The target is the bacterial enzyme 4-oxalocrotonate tautomerase.

Target sequence: MPITVTTPRGELTEVGERTILPALTEALIAASGATGNAFFTRIVGGTVHVLDPSAVYAGGVNRPVVMVELKLPNIGLPDAASRAAFIAAATDIVDACAVEGHDREDTWVNILNAPDGGWGIGGVAYTGEALIAAVGAAAQLADAR

Starting minibinder sequence: MEELLRRMRGRPSPRGLVFADLAAARYEGDRERERILEEILRRFRDASDEEIYRLVEEFVRRQ

Co-folded model of the target and the binder:
């Protein structure tokens, strides 16, 4: 489940650039109710894209915006409360990782769900049903320990 | 932990700040802070924001 952070250089601190994805990973796991699930955790990944500030625009104006994009299978974060929980936590994480004076309104968080069967891992096209089964099996193994 | 508490003041939802500080503690190799923050998150999975604030405050006082 890729989490993509796109930011102009200088808007996040050096520590923030190194810590934002670990923090967003925890936020996604928590919002998904998947704490302690090894399969779920293993498939959460992401990238930080630090761009030249001249490449970042809002309203047609060159200015800083931090953009967080979360891609999920069709069954990921299926209700408004879980989506709101991730968006709120992600926005606060960016605030913690950003330089002083970063405007909270300049943090944009989007959630994108793939259609059923559009979730490829290791050459396997996962359905929502197959992913639910894999997450459920990992949870049962954790409980048996 | 005093820095986390200072950043949390005036915020309605501190959960993201706890996640970020846990990530920072792991990055810095601060094992004690990591342990404390993991315990806070474990206790407050279903807790209100006020309860999270109070627990962080308690850990600050005991350190």
């Amino acid at each position: 489940m890729p989490i993509t952070v796109t930011t102009p250089r200088g808007e996040l601190t050096e520590v923030g650039e190194r810590t934002i994805l670990p923090a967003l990973t925890e936020a996604l796991i928590a919002a998904s109710g998947a704490t302690g699930n090894a399969f779920f955790t293993r498939i959460v990944g992401g990238t930080v894209h630090v761009l030249d500030p001249s490449a970042v625009y809002a309203g047609g104006v060159n200015r800083p915006v931090v953009m967080v994009e979360l891609k999920l299978p069709n069954i990921g974060l299926p209700d408004a409360a879980s989506r709101a929980a991730f968006i709120a936590a992600a926005t606060d994480i960016v605030d913690a990782c950003a330089v002083e004076g970063h405007d909270r309104e300049d943090t944009w968080v989007n959630i994108l769900n793939a259609p059923d069967g559009g979730w490829g891992i290791g050459g396997v096209a996962y359905t929502g049903e197959a992913l639910i089964a894999a997450v459920g099996a990992a949870a049962q193994l954790a409980d048996a320990r | 932990m005093e820095e986390l508490l200072r950043r949390m003041r005036g915020r309605p939802s501190p959960r993201g700040l706890v996640f970020a500080d846990l990530a920072a503690a792991r990055y810095e190799g601060d094992r004690e802070r990591e342990r404390i923050l993991e315990e806070i998150l474990r206790r407050f999975r279903d807790a209100s924001d006020e309860e999270i604030y109070r627990l962080v405050e308690e850990f600050v006082r005991r350190q």

All structures and binding changes described here came from computation, and none was observed in an experiment.

## Variant 1: position 52

The first swap was I to F at position 52, in the binder's fourth helix, where I52 had no steady contact with the target. Modelled in complex with the target, this variant was seemingly a much stronger binder than the starting design, and it became the running best.

F52 made no steady contact either, so the interface did not explain the gain. The larger aromatic side chain may have helped the binder's own helices fit together.

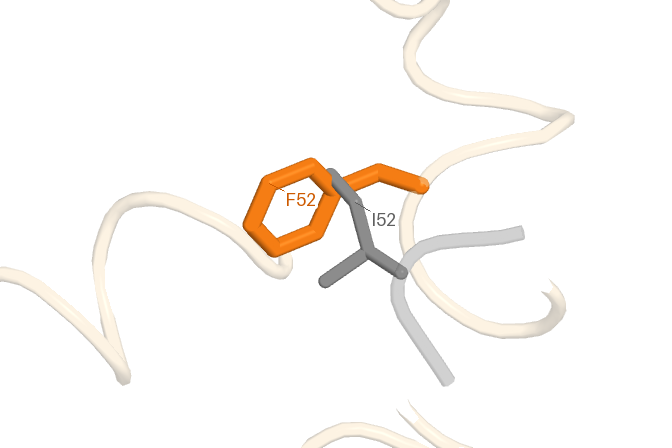
I to F at position 52, with no target residue near enough to draw; in the close-ups, old side chains are gray, new ones orange and target residues blue. Each close-up shows one of several predicted models, with close polar atoms joined by dashes; the description keeps to bonds found in a majority of the models.

## Variant 2: positions 12 and 23

This variant combined P to Q at position 12 with A to D at position 23. The binder's P12, in a loop, had rested against the target's R104, while its A23, in the second helix, had touched the target's T19 and A23. For predicted binding, the pair was very harmful, and it was dropped.

The model could not place this binder with confidence. An aspartate may have been too large and too charged for the alanine's close fit, or losing proline may have loosened the loop. Neither swap was tested alone.

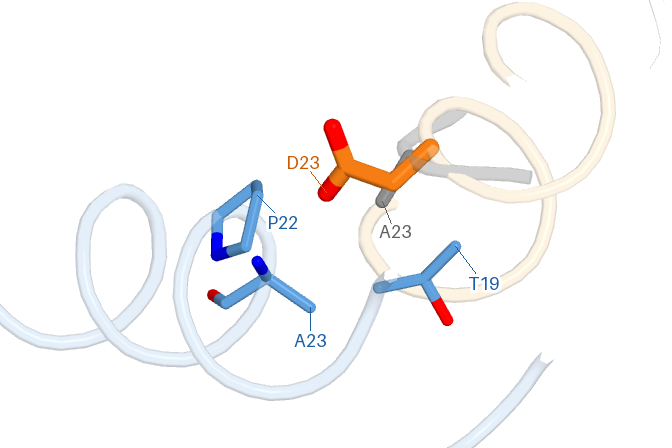
A to D at position 23, with the target's T19, P22 and A23.

## Variant 3: position 19

Next came F to L at position 19, in the second helix. The binder's F19 had spread across the target's A23, E26, A27, A30 and I93. Relative to the running best, the swap strengthened the computed association, and L19 was carried forward alongside F52.

L19 touched only the target's E26 and A27. The binder's S13 gained contact with the target's D92, while the salt bridge from the binder's R26 to the target's E26 was lost. Leucine kept the position hydrophobic with less bulk, which perhaps let the binder settle more comfortably against this alanine-rich surface.

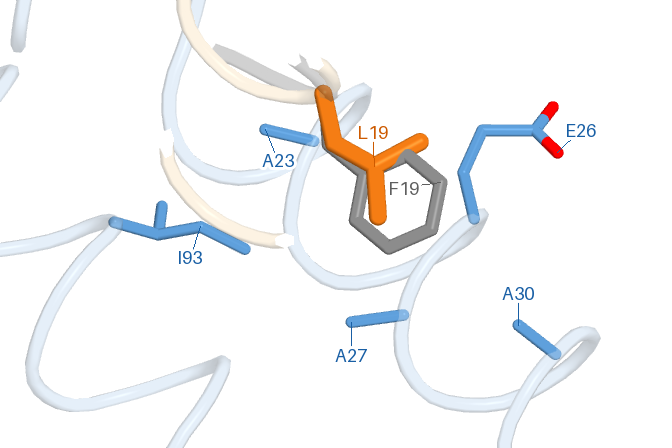
F to L at position 19, with the target's A23, E26, A27, A30 and I93.

## Variant 4: position 10

The swap here was G to S at position 10, at the end of the first helix, where G10 had no steady target contact. The thing to know about it was that it greatly weakened the predicted interaction, so glycine stayed.

S10 also stayed clear of the target, but the binder's S13 lost its contact with the target's D92. Glycine can adopt backbone angles that other residues resist, and the turn into the loop may have depended on that freedom.

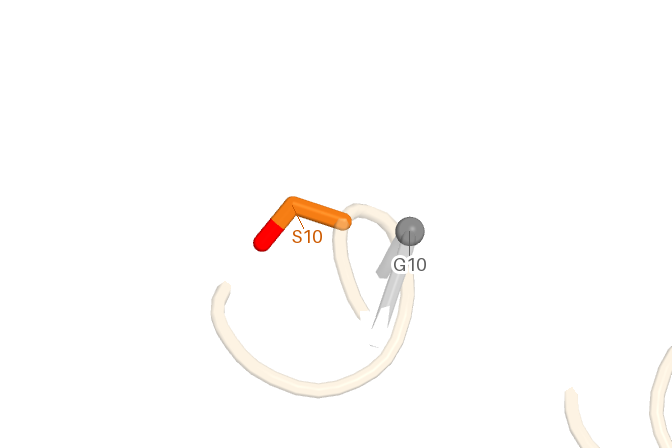
G to S at position 10, with no target residue near enough to draw.

## Variant 5: positions 19 and 20

This variant paired L to F at position 19 with A to V at position 20. In the second helix, L19 had lain against the target's E26 and A27, and A20 against its I93. The predicted affinity declined sharply, and neither swap was kept.

The binder shifted on the target. F19 reached the target's E26, A27, A89 and I93, whereas V20 only grazed T19, A23, A96 and C97. The binder's S13 gained hydrogen bonds to the target's D95 and R104, and its L22 met E26, but its R11 lost the salt bridges to D92 and D95. The combined bulk plausibly pushed the helix out of place.

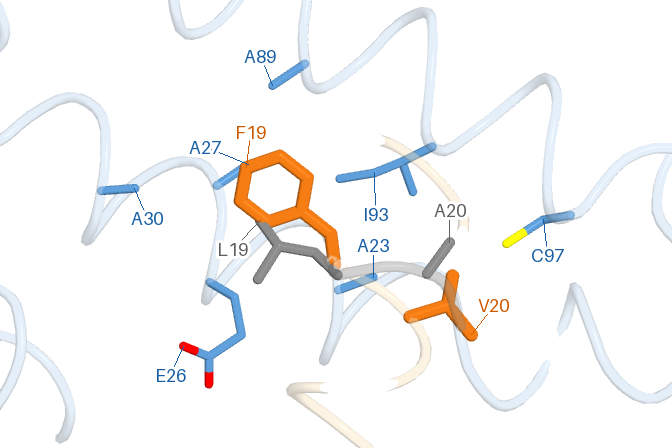
L to F at position 19 and A to V at position 20, with the target's A23, E26, A27, A30, A89, I93 and C97.

## Variant 6: position 14

The loop was changed by P to S at position 14, where P14 had no steady target contact. In the modelled complex, this variant was seemingly a weaker binder, and it was set aside.

S14 just brushed the target's D92, and the binder's R7 picked up contact with A96. Meanwhile, the binder's S13 lost its contacts with the target's A88 and A89 and its backbone hydrogen bond to D92. The rigid proline had probably helped position its neighbor, and here serine offered little in exchange.

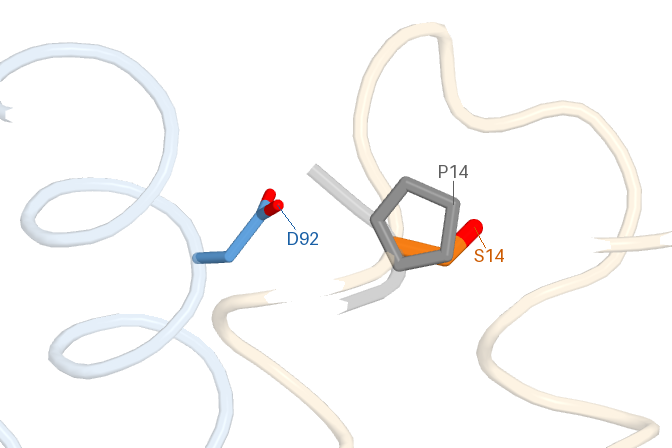
P to S at position 14, with the target's D92.

## Variant 7: positions 19 and 54

Here L to F at position 19 came with R to E at position 54. L19 had touched the target's E26 and A27, while R54, in the fourth helix, had no steady target contact. For computed binding, the combination was harmful, and the running best stood.

F19 regained its broad footprint on the target's A23, E26, A27, A30 and I93, but the binder's S13 lost its close fit against A89 and D92. E54 stayed away from the target. The result agreed with the earlier preference for leucine, although the charge reversal could also have contributed.

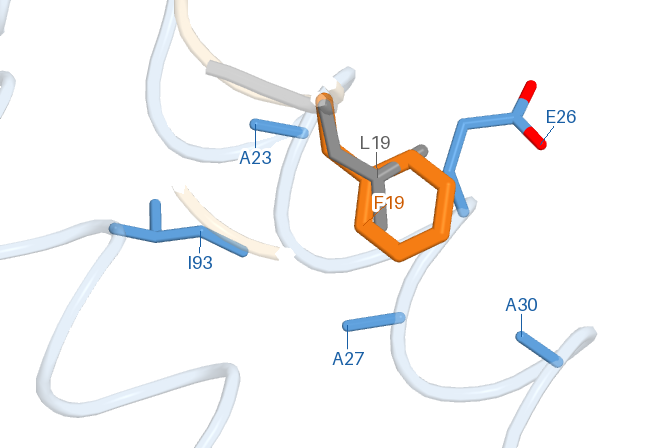
L to F at position 19, with the target's A23, E26, A27, A30 and I93.

## Variant 8: position 45

The next swap was R to L at position 45, in the loop before the fourth helix, where R45 had leaned on the target's T35. Relative to the running best, it weakened the modelled association and was not adopted.

L45 touched the target's A30 instead, a natural partner for a nonpolar side chain. However, the binder's S13 again lost its hold on the target's A88, A89 and D92. In this background, the new contact apparently did not make up for those given up.

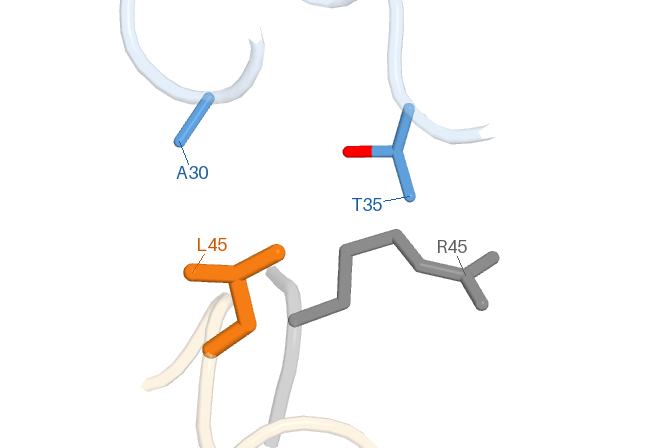
R to L at position 45, with the target's A30 and T35.

## Variant 9: positions 15 and 27

Both swaps lay in the second helix: R to Q at position 15 and Y to W at position 27. R15 had only skimmed the target's A30. Y27 had covered the target's V15, R18 and T19 and formed a hydrogen bond with R18. The main point about this pair was that it greatly weakened the predicted interaction, so both were discarded.

Q15 made no steady contact. W27 covered the same patch without the hydrogen bond, and the binder's S13 slipped off the target's A89 and D92. Losing the tyrosine hydroxyl may have mattered, but its effect could not be separated from the change at position 15.

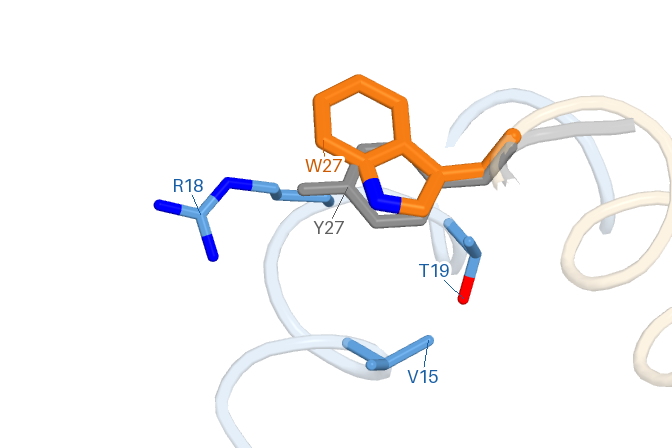
Y to W at position 27, with the target's V15, R18 and T19.

## Variant 10: positions 11 and 12

This variant carried R to K at position 11 and P to R at position 12, both in the first loop. R11 had formed salt bridges with the target's D92 and D95 while lying near its like-charged R104, which P12 touched. The computed affinity fell steeply, and the pair was rejected.

No reliable binding arrangement emerged. Lysine may have bridged the aspartates poorly, and an arginine at position 12 could have been repelled by the target's R104.

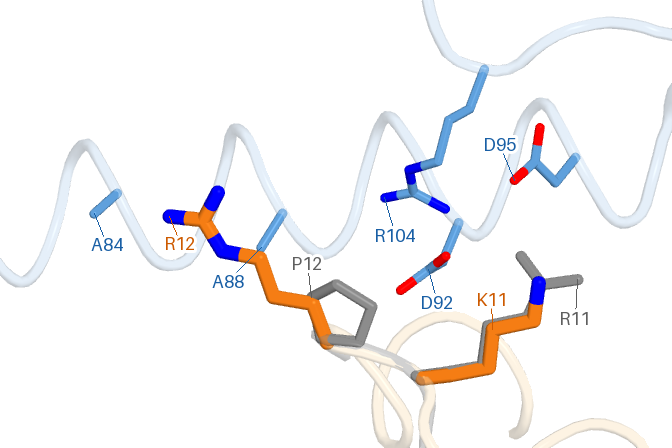
R to K at position 11 and P to R at position 12, laid onto the earlier design's pose, with the target's A84, A88, D92, D95 and R104.

## Variant 11: position 13

The swap was S to I at position 13. In the loop, S13 had nestled against the target's A88, A89 and D92, with a backbone hydrogen bond to D92. Modelled with the target, the variant was seemingly a far weaker binder, and serine was retained.

I13 touched only the target's A88. The binder's R11 also lost its salt bridge to D92, and its R45 left T35. The branched side chain was probably too bulky for the loop's close approach.

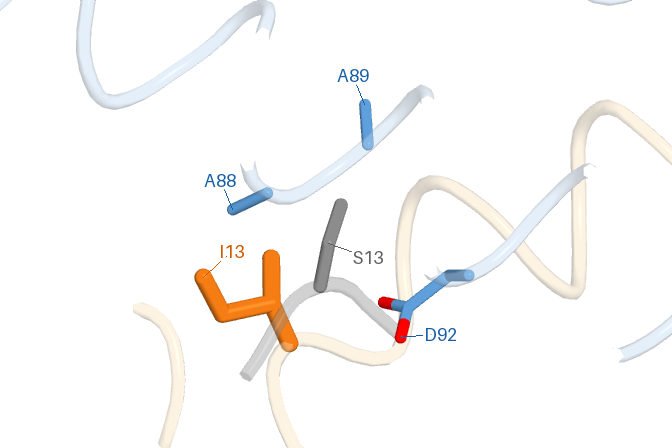
S to I at position 13, with the target's A88, A89 and D92.

## Variant 12: positions 19 and 27

Here L to V at position 19 accompanied Y to R at position 27. L19 had met the target's E26 and A27, and Y27 its V15, R18 and T19. For predicted binding, these swaps were severely harmful, and neither was carried forward.

The binder's placement was too uncertain to assign contacts. Valine is shorter than leucine and less suited to helices, while arginine would bring a positive charge toward the target's R18. Either could have been responsible.

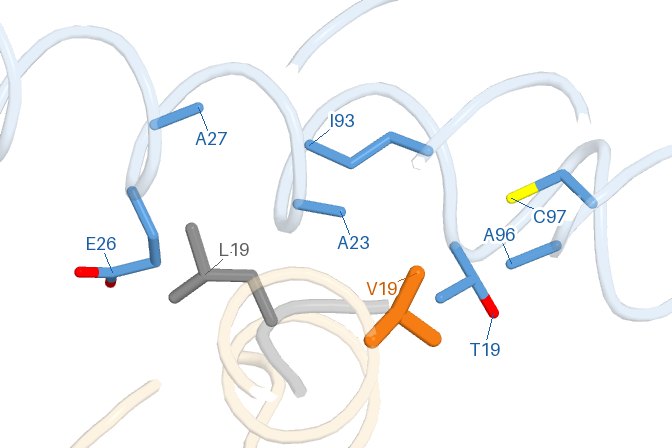
L to V at position 19, with the target's T19, A23, E26, A27, I93, A96 and C97.

## Variant 13: position 17

Next was L to F at position 17, early in the second helix, where L17 had rested on the target's D92. Relative to the running best, this greatly weakened the computed association, so leucine remained.

F17 touched the target's D92, D95 and A96, and the binder's R7 gained a hydrogen bond to the backbone of D95. Yet the binder's A20 lost the target's I93, and its R45 lost T35. The ring may have acted as a wedge, adding contacts locally while lifting other parts away.

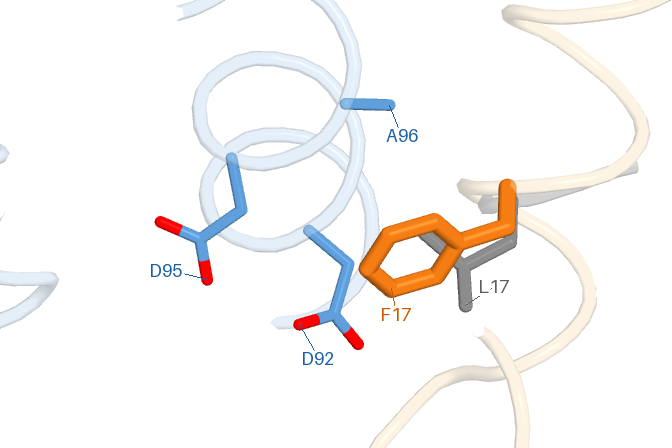
L to F at position 17, with the target's D92, D95 and A96.

## Variant 14: position 11

This time R to K at position 11 came alone, replacing the arginine that bridged the target's D92 and D95. What mattered about this swap was that it greatly weakened the predicted interaction, and R11 was kept.

K11 formed neither salt bridge but remained near the target's positive R104. Arginine's longer reach and broad guanidinium group probably let it engage both aspartates where lysine could not. This swap could therefore have accounted for much of the loss in variant 10.

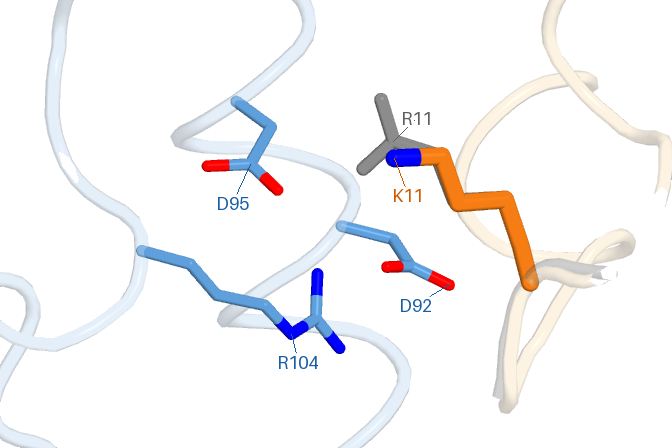
R to K at position 11, with the target's D92, D95 and R104.

## Variant 15: position 13

The swap S to G at position 13 removed the side chain that had sat by the target's A88, A89 and D92. The expected affinity declined, and the running best was unchanged.

G13 kept the backbone hydrogen bond to the target's D92 but lost the other contacts. With the larger loss from isoleucine, this suggested that the position suited a small side chain better than either a bulky one or none.

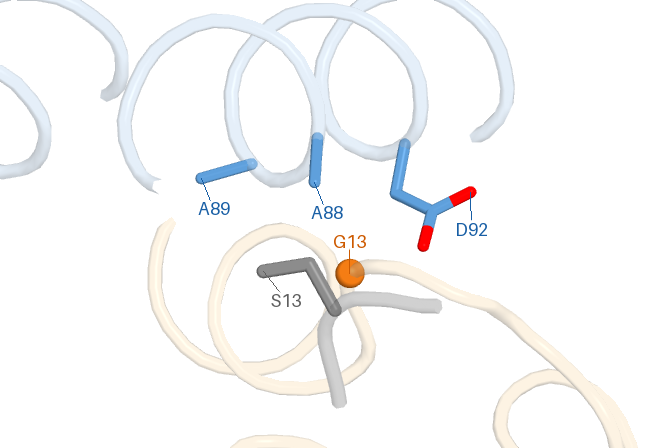
S to G at position 13, with the target's A88, A89 and D92.

## Variant 16: position 27

This variant had Y to L at position 27, replacing the ring that covered the target's V15, R18 and T19. In the modelled complex it was seemingly a weaker binder, so tyrosine stayed.

L27 still touched the target's R18 and T19 but lost V15 and the hydrogen bond to R18. The binder's A20 also parted from I93. Tyrosine likely suited this partly polar patch by offering both a broad face and a hydroxyl.

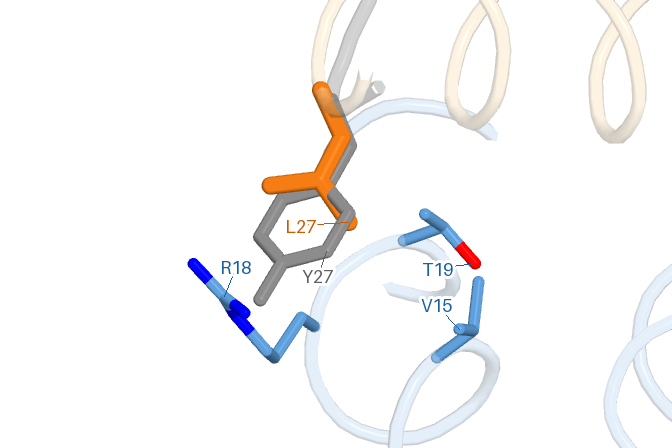
Y to L at position 27, with the target's V15, R18 and T19.

## Variant 17: positions 14 and 45

This variant joined P to S at position 14 with R to L at position 45. P14 had made no steady contact, and R45 had touched the target's T35. For predicted binding, the pair was beneficial, although each swap had been harmful alone, and it became the running best.

L45 met the target's A30, and the binder's S13 gave up its contacts with A88, A89 and D92, as in the single swaps. This time, however, S14 formed a hydrogen bond to D92. Both swaps may have favored the same rearrangement, paying its cost once while gaining a contact from each.

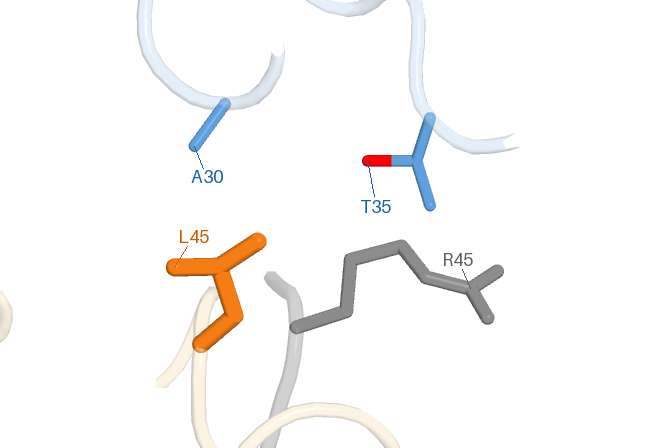
R to L at position 45, with the target's A30 and T35.

## The resulting design

Variant 17 was the best overall, carrying S14, L19, L45 and F52. It was predicted to bind far better than the starting design, with a confidently modelled interface.

Final sequence: MEELLRRMRGRPSSRGLVLADLAAARYEGDRERERILEEILRRFLDASDEEFYRLVEEFVRRQ

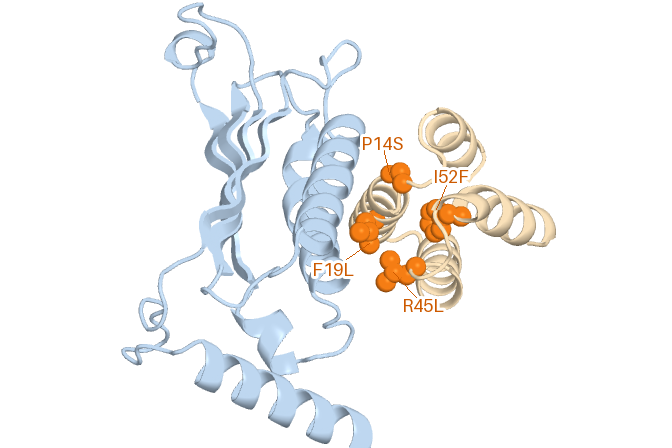
The final complex, with the target in pale blue, the binder in pale orange and the side chains that differ from the start as orange spheres.

## What the target wants

The predictions favored arginine at binder position 11, bridging the target's D92 and D95. At the other end of the interface, they favored tyrosine at position 27, against the target's V15, R18 and T19. Between these lay compact nonpolar side chains: the binder's L17, L19, A20 and A23 met the target's D92, E26 and A27, I93, and T19 and A23, respectively. The binder's R26 also paired with the target's E26 in the final model, though that position was never varied.

Serine at binder position 14 and leucine at 45 were favored only together, reaching the target's D92 and A30. Glycine at 10 and phenylalanine at 52 were preferred without steady target contact, perhaps for shaping the binder, and serine was the best residue tried at 13.

The predictions argued against lysine at binder position 11, bulk at 13, and phenylalanine at 17 or 19, even though those rings touched more of the target. Changes at 12, 20 and 23 appeared only in unfavorable pairs, so they warranted caution without being ruled out individually.